The starting design is a nanobody (VHH) modelled against a putative TetR-family transcriptional regulator from Bifidobacterium. It lies across several of the target's strands and against a neighbouring helix. Every structure and binding outcome described here is computed rather than measured.

Target sequence: MNDSKIEAALDAAESDMQQAMKSSDVVALDRMISDDLVFTGVDGAAISKEDDLEAHRSGATHFERLDEVSRIVHASNGRNFTEVVADVATSEQGATRVARLKWHRDWEFIDGRWQVVKGSVALA

Starting nanobody: QLQLVESGGGLVQAGGSLRLSCTASGSTFRMGWFRQGPGKEREFVAVISRYYGTTYYVDSVKGRFTISRDNAKNTLYLQMNSLKSEDTAVYYCAAIPNSLVFFSYWGKGTRVTVSS

Here is the predicted structure of the unmutated complex.
Amino acid sequence: MNDSKIEAALDAAESDMQQAMKSSDVVALDRMISDDLVFTGVDGAAISKEDDLEAHRSGATHFERLDEVSRIVHASNGRNFTEVVADVATSEQGATRVARLKWHRDWEFIDGRWQVVKGSVALA
Amino acid sequence: QLQLVESGGGLVQAGGSLRLSCTASGSTFRMGWFRQGPGKEREFVAVISRYYGTTYYVDSVKGRFTISRDNAKNTLYLQMNSLKSEDTAVYYCAAIPNSLVFFSYWGKGTRVTVSS
């Protein structure tokens, strides 16, 4: 698959990821995230795939709003990644928090589908 | 809202041990410890998840520090063994409400001083 076809696939995968995050679709997230994922949160603390799925399942991570501001899709030189800036509103225990966040996701094609193998989020 | 109160800090000789405690007024997704040494930025030390008990440590404390929690008492612990002078810091309890670790609640901190 050439780079422009890979970019189109990553673009679609990123959109699917964001929809799954918005709806806390754990089944979809499970398919799009590698079992060995290490995700780095804003404070530098790591979270596993299992903890990330549980955060969605339990409602600890819930997006009231996730509105993309910008997107970078890169597929070249064996490096496949997306970077997204989005405005978010998250809910927790009676409070709403708002922020602008930047996600970085490294993607690999594993078992016939694109999966995130490493990720991080930071304040934008 | 959520209130966190640390205790257990103090002066200890290198090679010694301390146990920090943090009592929370409510439950959270993850709880953790951060520290800030003199003239340094606050850094991650350890975190434990509520449901699976999954732990992560900064490399410099692996094998020496153990994080644990008592969910019934909403209490977080940090057992610090084989303390070194570089562990000198104010230790902060944090409650981490989601997987983004964006909106953490913080205690006022407890001072740990490790003398040689």
């Amino acid at each position: 698959m050439n780079d422009s076809k890979i970019e189109a696939a990553l673009d679609a995968a990123e959109s699917d990821m964001q929809q799954a995050m918005k709806s806390s679709d754990v089944v979809a997230l499970d398919r799009m995230i590698s079992d060995d994922l290490v995700f780095t949160g804003v404070d530098g603390a790591a979270i596993s795939k299992e903890d990330d799925l549980e955060a969605h399942r339990s409602g600890a991570t819930h997006f009231e709003r996730l509105d993309e501001v910008s997107r970078i899709v890169h597929a070249s030189n064996g490096r496949n990644f997306t970077e997204v800036v989005a405005d978010v509103a998250t809910s927790e225990q009676g409070a709403t928090r708002v922020a602008r966040l930047k996600w970085h996701r490294d993607w690999e094609f594993i078992d016939g589908r694109w999966q995130v193998v490493k990720g991080s989020v930071a304040l934008a | 809202q959520l209130q966190l109160v640390e205790s257990g800090g103090g002066l200890v000789q290198a090679g010694g041990s301390l146990r920090l405690s943090c009592t929370a007024s409510g439950s959270t997704f993850r709880m953790g410890w951060f520290r800030q040494g003199p003239g340094k930025e606050r850094e991650f030390v350890a975190v434990i998840s509520r449901y699976y008990g999954t732990t992560y440590y900064v490399d410099s404390v692996k094998g020496r520090f153990t994080i644990s929690r008592d969910n019934a008492k909403n209490t977080l612990y940090l057992q610090m063994n084989s303390l070194k002078s570089e562990d000198t810091a104010v230790y902060y309890c944090a409650a981490i409400p989601n997987s983004l670790v964006f909106f953490s609640y913080w205690g006022k901190g407890t001072r740990v001083t490790v003398s040689s």

Residues are numbered sequentially along each chain, not by an antibody scheme. The binder's Phe29, Ser49, Tyr51 and Tyr52 face the acidic helix around target Asp51 and Glu54, while its Arg30 and Tyr56 meet the strand around target Ala46. The long binder loop from Pro97 to Tyr105 covers a hydrophobic patch that includes target Val42, Phe63 and Leu101, bordered by target Asp43, Glu92 and Arg97. All mutations are in the binder, and each mutant is compared with the parent sequence, the best design up to that point.

## Mutant 1: position 49

Q: What does histidine in place of Ser49 do?

A: It is predicted to be deleterious. Ser49 hydrogen bonds to target Asp51, whereas the mutant cannot be placed reliably on the target. The larger ring probably fits poorly this close to the helix, and Ser49 stays.

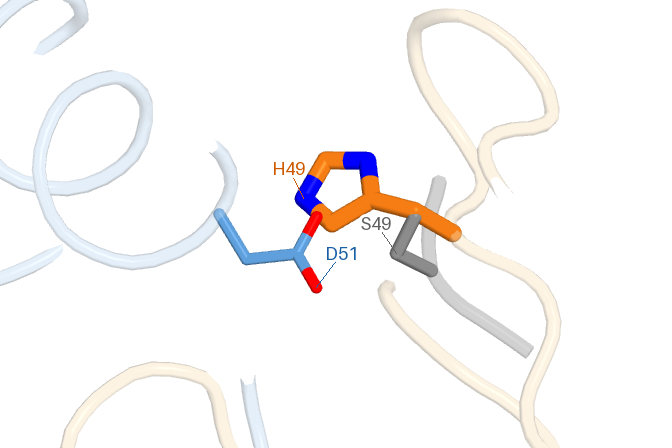
Histidine in place of Ser49 beside target Asp51, with the old side chain gray, the new one orange and the target blue. These views use one predicted model apiece and draw its polar contacts as dashes; the description keeps to bonds found in a majority of the models.

## Mutant 2: position 56

Q: How does isoleucine fare in place of Tyr56?

A: Predicted affinity decreases, so tyrosine is retained. It rests on target Ala46 and Ile47 and hydrogen bonds to the backbone of target Ser48. The mutant's binding mode is uncertain, but a branched side chain may cover this strand less well than a flat ring.

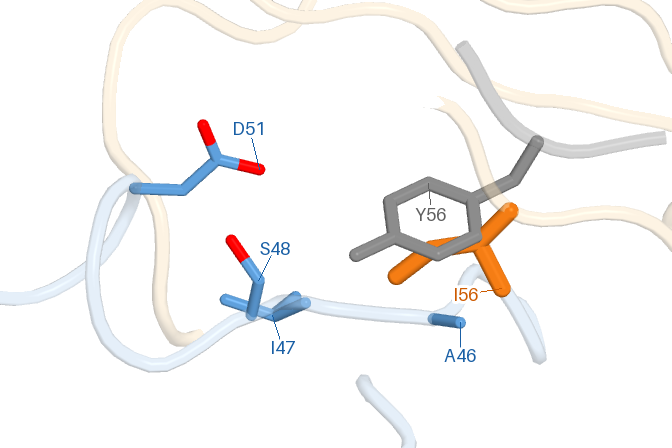
Isoleucine in place of Tyr56, near target Ala46, Ile47 and Ser48.

## Mutant 3: positions 47, 99 and 103

Q: What follows from isoleucine in place of Val47, with glutamine in place of both Ser99 and Phe103?

A: The set is predicted to be deleterious and is dropped. In the parent sequence, Val47 grazes target Ala46, Ser99 hydrogen bonds to target Asp52 and Thr61, and Phe103 leans on target Arg97. Glutamine may be too long to reproduce serine's bonds, but no dependable complex emerges and no single mutation can be blamed.

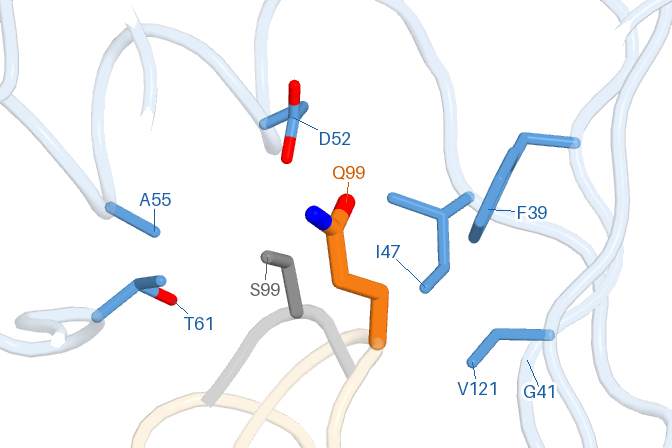
Glutamine in place of Ser99, among target Ile47, Asp52 and Thr61.

## Mutant 4: position 103

Q: What about alanine in place of Phe103?

A: Predicted affinity increases, and this becomes the parent sequence. The ring's contact with target Arg97 disappears, and alanine only brushes target Asp43. These contacts do not explain the gain; perhaps less bulk lets the loop settle more comfortably.

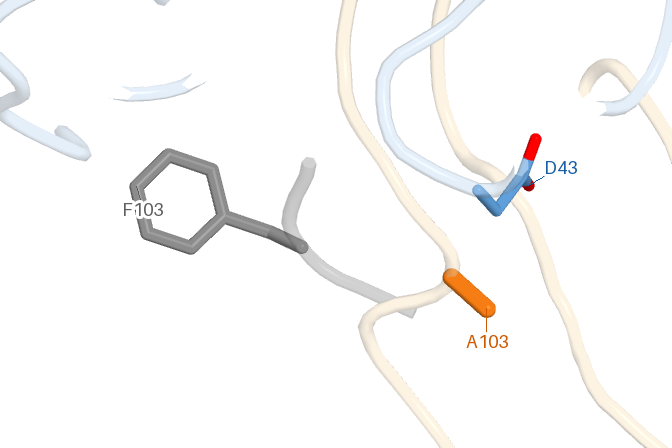
Alanine in place of Phe103 near target Asp43, with the old binder laid onto the new pose.

## Mutant 5: positions 52 and 102

Q: What happens with glycine in place of Tyr52 and alanine in place of Phe102?

A: Predicted affinity decreases sharply, and neither is kept. Tyr52 lies along target Glu50, Asp51 and Glu54, while Phe102 covers target Val42, Arg97 and Leu123. The mutant finds no convincing fit, plausibly because two parts of the interface lose a large ring at once.

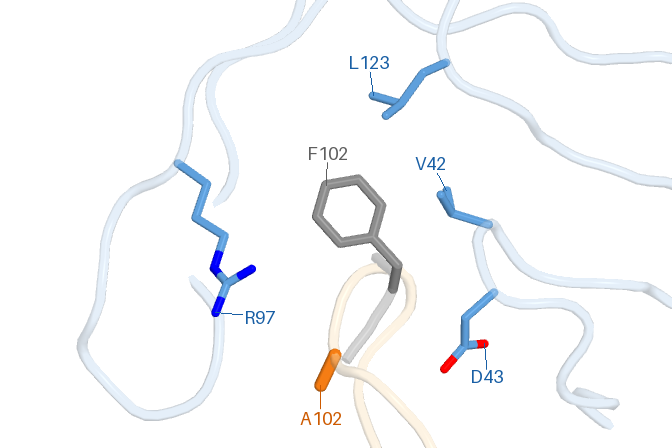
Alanine in place of Phe102, facing target Val42, Arg97 and Leu123.

## Mutant 6: positions 56, 102 and 104

Q: What is the effect of arginine in place of both Tyr56 and Phe102, plus glycine in place of Ser104?

A: This is predicted to be strongly deleterious, so the parent sequence stands. Tyr56 covers target Ala46 and Ile47, Phe102 lies against target Arg97 and its hydrophobic neighbours, and Ser104 hydrogen bonds to that arginine. The new arrangement is unresolved, but lost packing, a missing hydroxyl and charge repulsion could all contribute.

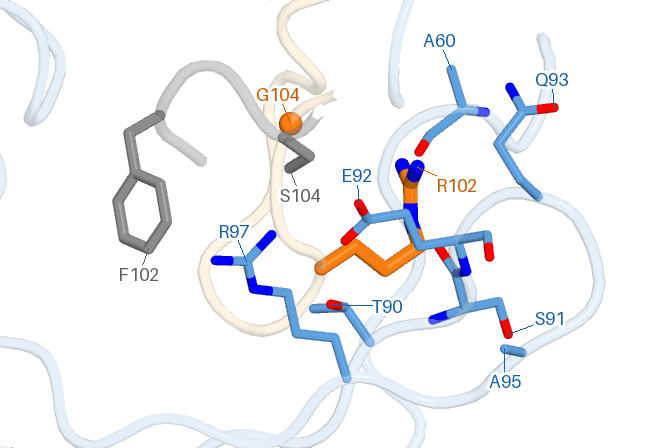
Arginine in place of Phe102 and glycine in place of Ser104, laid onto the parent's pose near target Glu92, Gln93 and Arg97.

## Mutant 7: positions 49 and 51

Q: How do alanine in place of Ser49 and glutamine in place of Tyr51 fare?

A: Predicted affinity decreases greatly, and both are discarded. Alanine cannot make serine's hydrogen bond to target Asp51, and glutamine lacks the ring that meets target Glu54 and Ser58. A looser hold on the helix is a reasonable inference, though no trustworthy structure confirms it.

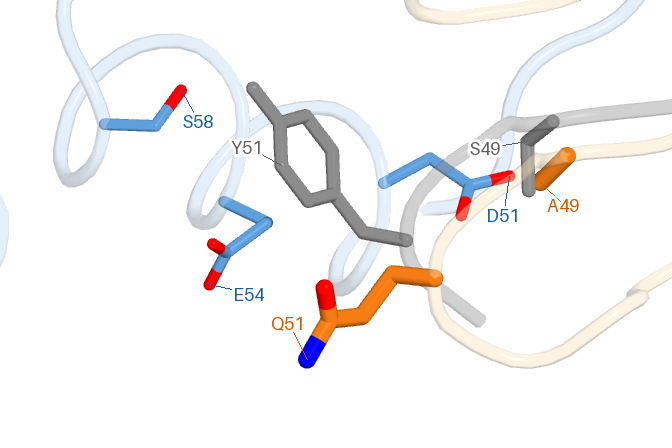
Alanine in place of Ser49 and glutamine in place of Tyr51, beside target Asp51, Glu54 and Ser58.

## Mutant 8: position 30

Q: What does leucine in place of Arg30 do?

A: It is predicted to be strongly beneficial and is carried forward. Leucine gives up arginine's hydrogen bond to the backbone of target Ala46 but still touches target Ile47, a nonpolar spot that probably suits an uncharged side chain. Elsewhere, the backbones of binder Phe102 and Ala103 gain hydrogen bonds to target Arg97, while binder Tyr56 loses its bond to target Ser48.

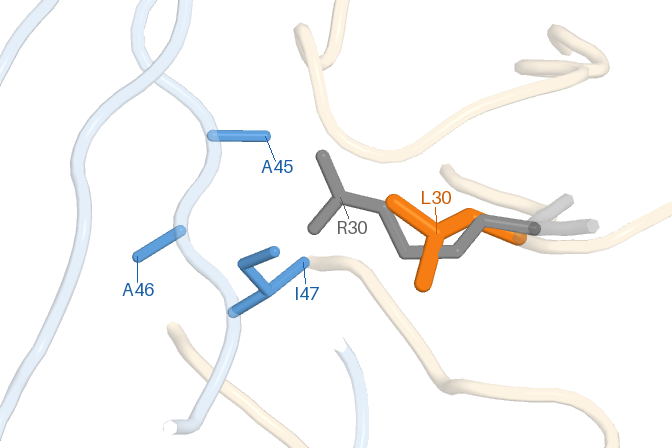
Leucine in place of Arg30, next to target Ala45, Ala46 and Ile47.

## Mutant 9: positions 52, 99 and 101

Q: What comes of asparagine in place of Tyr52, valine in place of Ser99 and phenylalanine in place of Val101?

A: A large decrease in predicted affinity leaves the parent sequence unchanged. Asn52 scarcely reaches the helix that tyrosine covers. Val99 trades hydrogen bonds with target Asp52 and Thr61 for packing around target Phe39 and a backbone bond with target Val42. Phe101 sits by target Thr90, Arg97 and Ala99, without valine's backbone bonds to target Val42 and Asp43. The loop appears to have shifted, though the responsible mutation is not isolated.

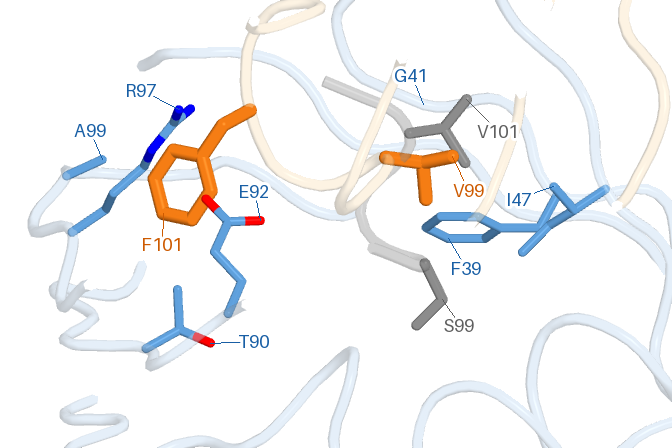
Valine in place of Ser99 and phenylalanine in place of Val101 near target Phe39, Ile47, Thr90 and Arg97, with the old binder laid onto the new pose.

## Mutant 10: positions 51, 52 and 98

Q: What about methionine in place of Tyr51, phenylalanine in place of Tyr52 and proline in place of Asn98?

A: Together they are predicted to be beneficial, and all enter the parent sequence. Met51 keeps contact with target Glu54 but not Ser58, and Phe52 preserves tyrosine's helix contacts. Pro98 loses asparagine's hydrogen bond to target Glu92 but extends its packing from target Thr61 to Ala55 and Ala60. Binder Ser99 also switches a hydrogen bond from target Asp52 to Glu92. The credit belongs to the group.

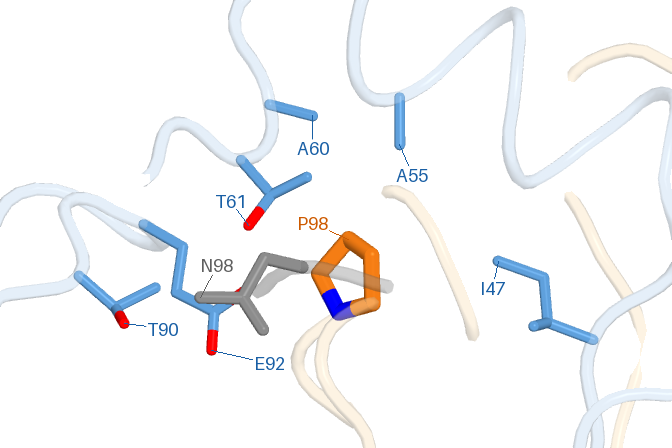
Proline in place of Asn98, near target Ala55, Ala60, Thr61 and Glu92.

## Mutant 11: positions 49 and 103

Q: What happens with arginine in place of Ser49 and tryptophan in place of Ala103?

A: The pair is predicted to be highly deleterious and is set aside. Ser49 bonds to target Asp51, and Ala103 lightly touches target Arg97. Although arginine complements the helix's charge, the mutant has no well-defined placement, suggesting crowding at one or both positions.

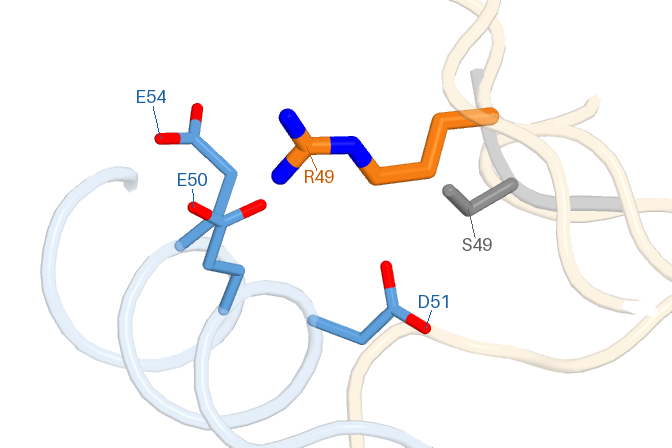
Arginine in place of Ser49, beside target Glu50, Asp51 and Glu54.

## Mutant 12: positions 49 and 99

Q: How does the binder respond to tyrosine in place of Ser49 and aspartate in place of Ser99?

A: Its predicted affinity decreases steeply, so both serines stay. They hydrogen bond to target Asp51 and Glu92, respectively. The new contacts cannot be assigned with confidence, but tyrosine may crowd the helix and aspartate may repel the target's acidic residues.

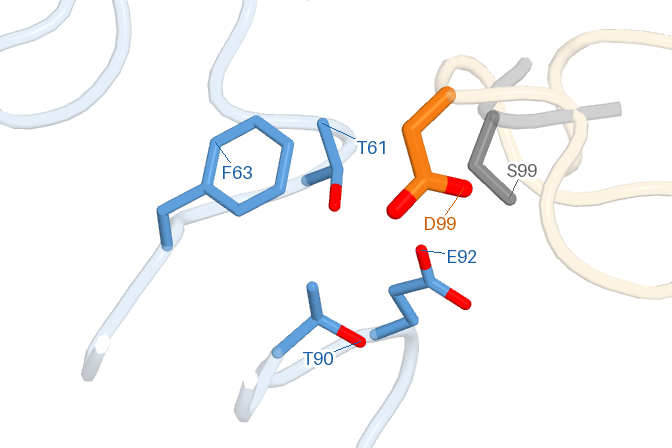
Aspartate in place of Ser99, near target Thr61, Phe63 and Glu92.

## Mutant 13: positions 98 and 101

Q: What follows from asparagine back in place of Pro98, with glycine in place of Val101?

A: Predicted affinity increases, giving a new parent sequence. Asn98 keeps only target Thr61 among proline's partners. Gly101 exchanges valine's contacts with target Leu101 and Val121 for a backbone hydrogen bond with target Asp43. Binder Phe29 and Leu30 regain target Ile47, and binder Ser99 returns from target Glu92 to Asp52. A more flexible loop may allow this seating, and either mutation could contribute.

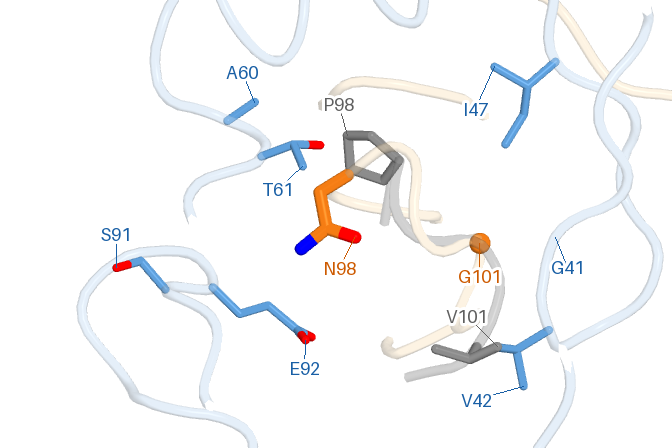
Asparagine in place of Pro98 and glycine in place of Val101, near target Gly41, Val42 and Thr61.

## Mutant 14: positions 100 and 104

Q: What do isoleucine in place of Leu100 and asparagine in place of Ser104 do?

A: They are predicted to be neutral and are not adopted. Ile100 loses target Leu101 but keeps the backbone bond with target Val42 and contact with target Phe63 and Thr90. Like serine, Asn104 hydrogen bonds to target Glu92 and Arg97, so the interface changes little.

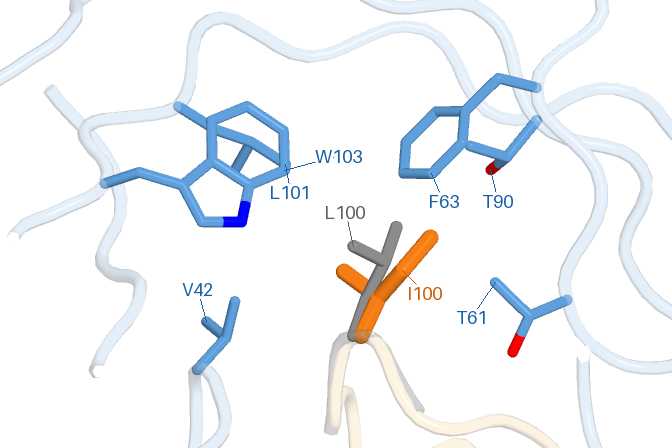
Isoleucine in place of Leu100, among target Val42, Phe63, Thr90 and Leu101.

## Mutant 15: position 102

Q: How does arginine in place of Phe102 fare alone?

A: The mutation is predicted to be deleterious, and phenylalanine remains. Arginine still meets target Val42 and Arg97 but loses target Leu101 and Leu123. Reduced hydrophobic packing and a positive charge close to target Arg97 probably account for the cost.

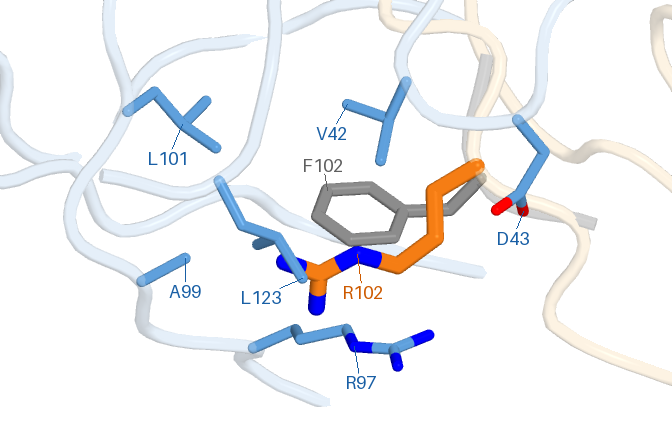
Arginine in place of Phe102, near target Val42, Arg97, Leu101 and Leu123.

## Mutant 16: position 100

Q: What about threonine in place of Leu100?

A: Predicted affinity is essentially unchanged, and the parent sequence keeps leucine. Threonine loses target Thr90 and Leu101 but retains target Phe63 and the backbone bond with target Val42, while binder Phe102 picks up target Ala99. The backbone may matter more here than the exact side chain.

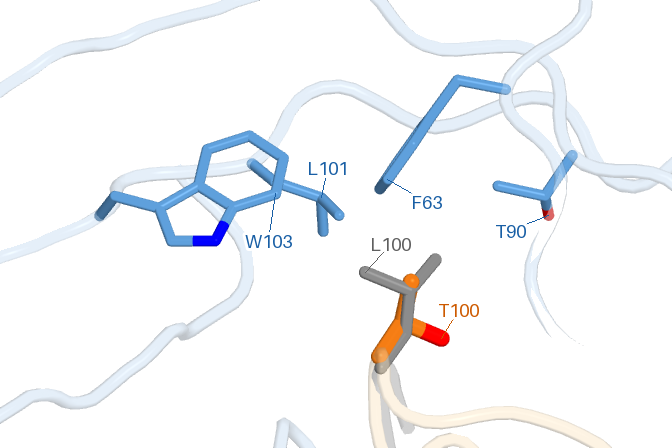
Threonine in place of Leu100, near target Phe63, Thr90 and Leu101.

## The resulting design

Mutant 13 is the best overall, with predicted affinity far above that of the start. It differs from the start by Leu30, Met51, Phe52, Gly101 and Ala103.

Final nanobody: QLQLVESGGGLVQAGGSLRLSCTASGSTFLMGWFRQGPGKEREFVAVISRMFGTTYYVDSVKGRFTISRDNAKNTLYLQMNSLKSEDTAVYYCAAIPNSLGFASYWGKGTRVTVSS

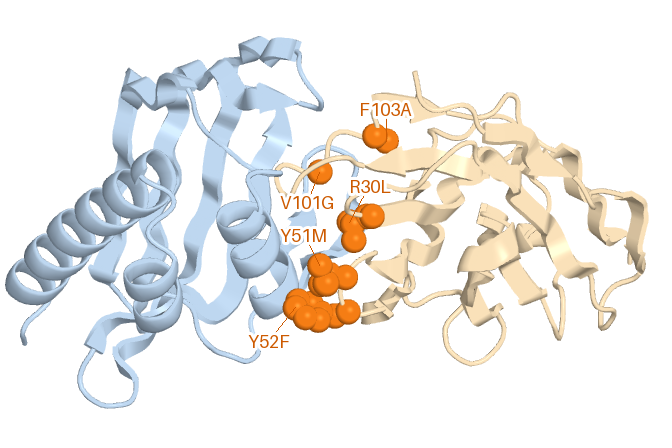
The whole final complex, with the target pale blue, the binder pale orange and the side chains that differ from the start as orange spheres.

Along the target's acidic helix, the predictions favor a small hydrogen-bonding serine at binder position 49, with methionine at 51 and an aromatic ring at 52 supplying packing. Over the strand around target Ile47, they favor nonpolar leucine at binder position 30 and tyrosine at 56.

In the binder's long loop, they favor serine at 99 for polar contacts, phenylalanine at 102 for the hydrophobic patch and a small alanine at 103. Binder positions 100 and 101 pair their backbones with target Val42 and Asp43. Leucine, isoleucine and threonine serve similarly at 100, while glycine at 101, like Met51 and Phe52, is supported only in combination.

The predictions argue against bulky side chains at binder positions 49 and 103, arginine at 30 or 102, and removing the ring at 56. Replacing binder Ser99 or removing the ring at 52 also looks risky, although those mutations appear only alongside others.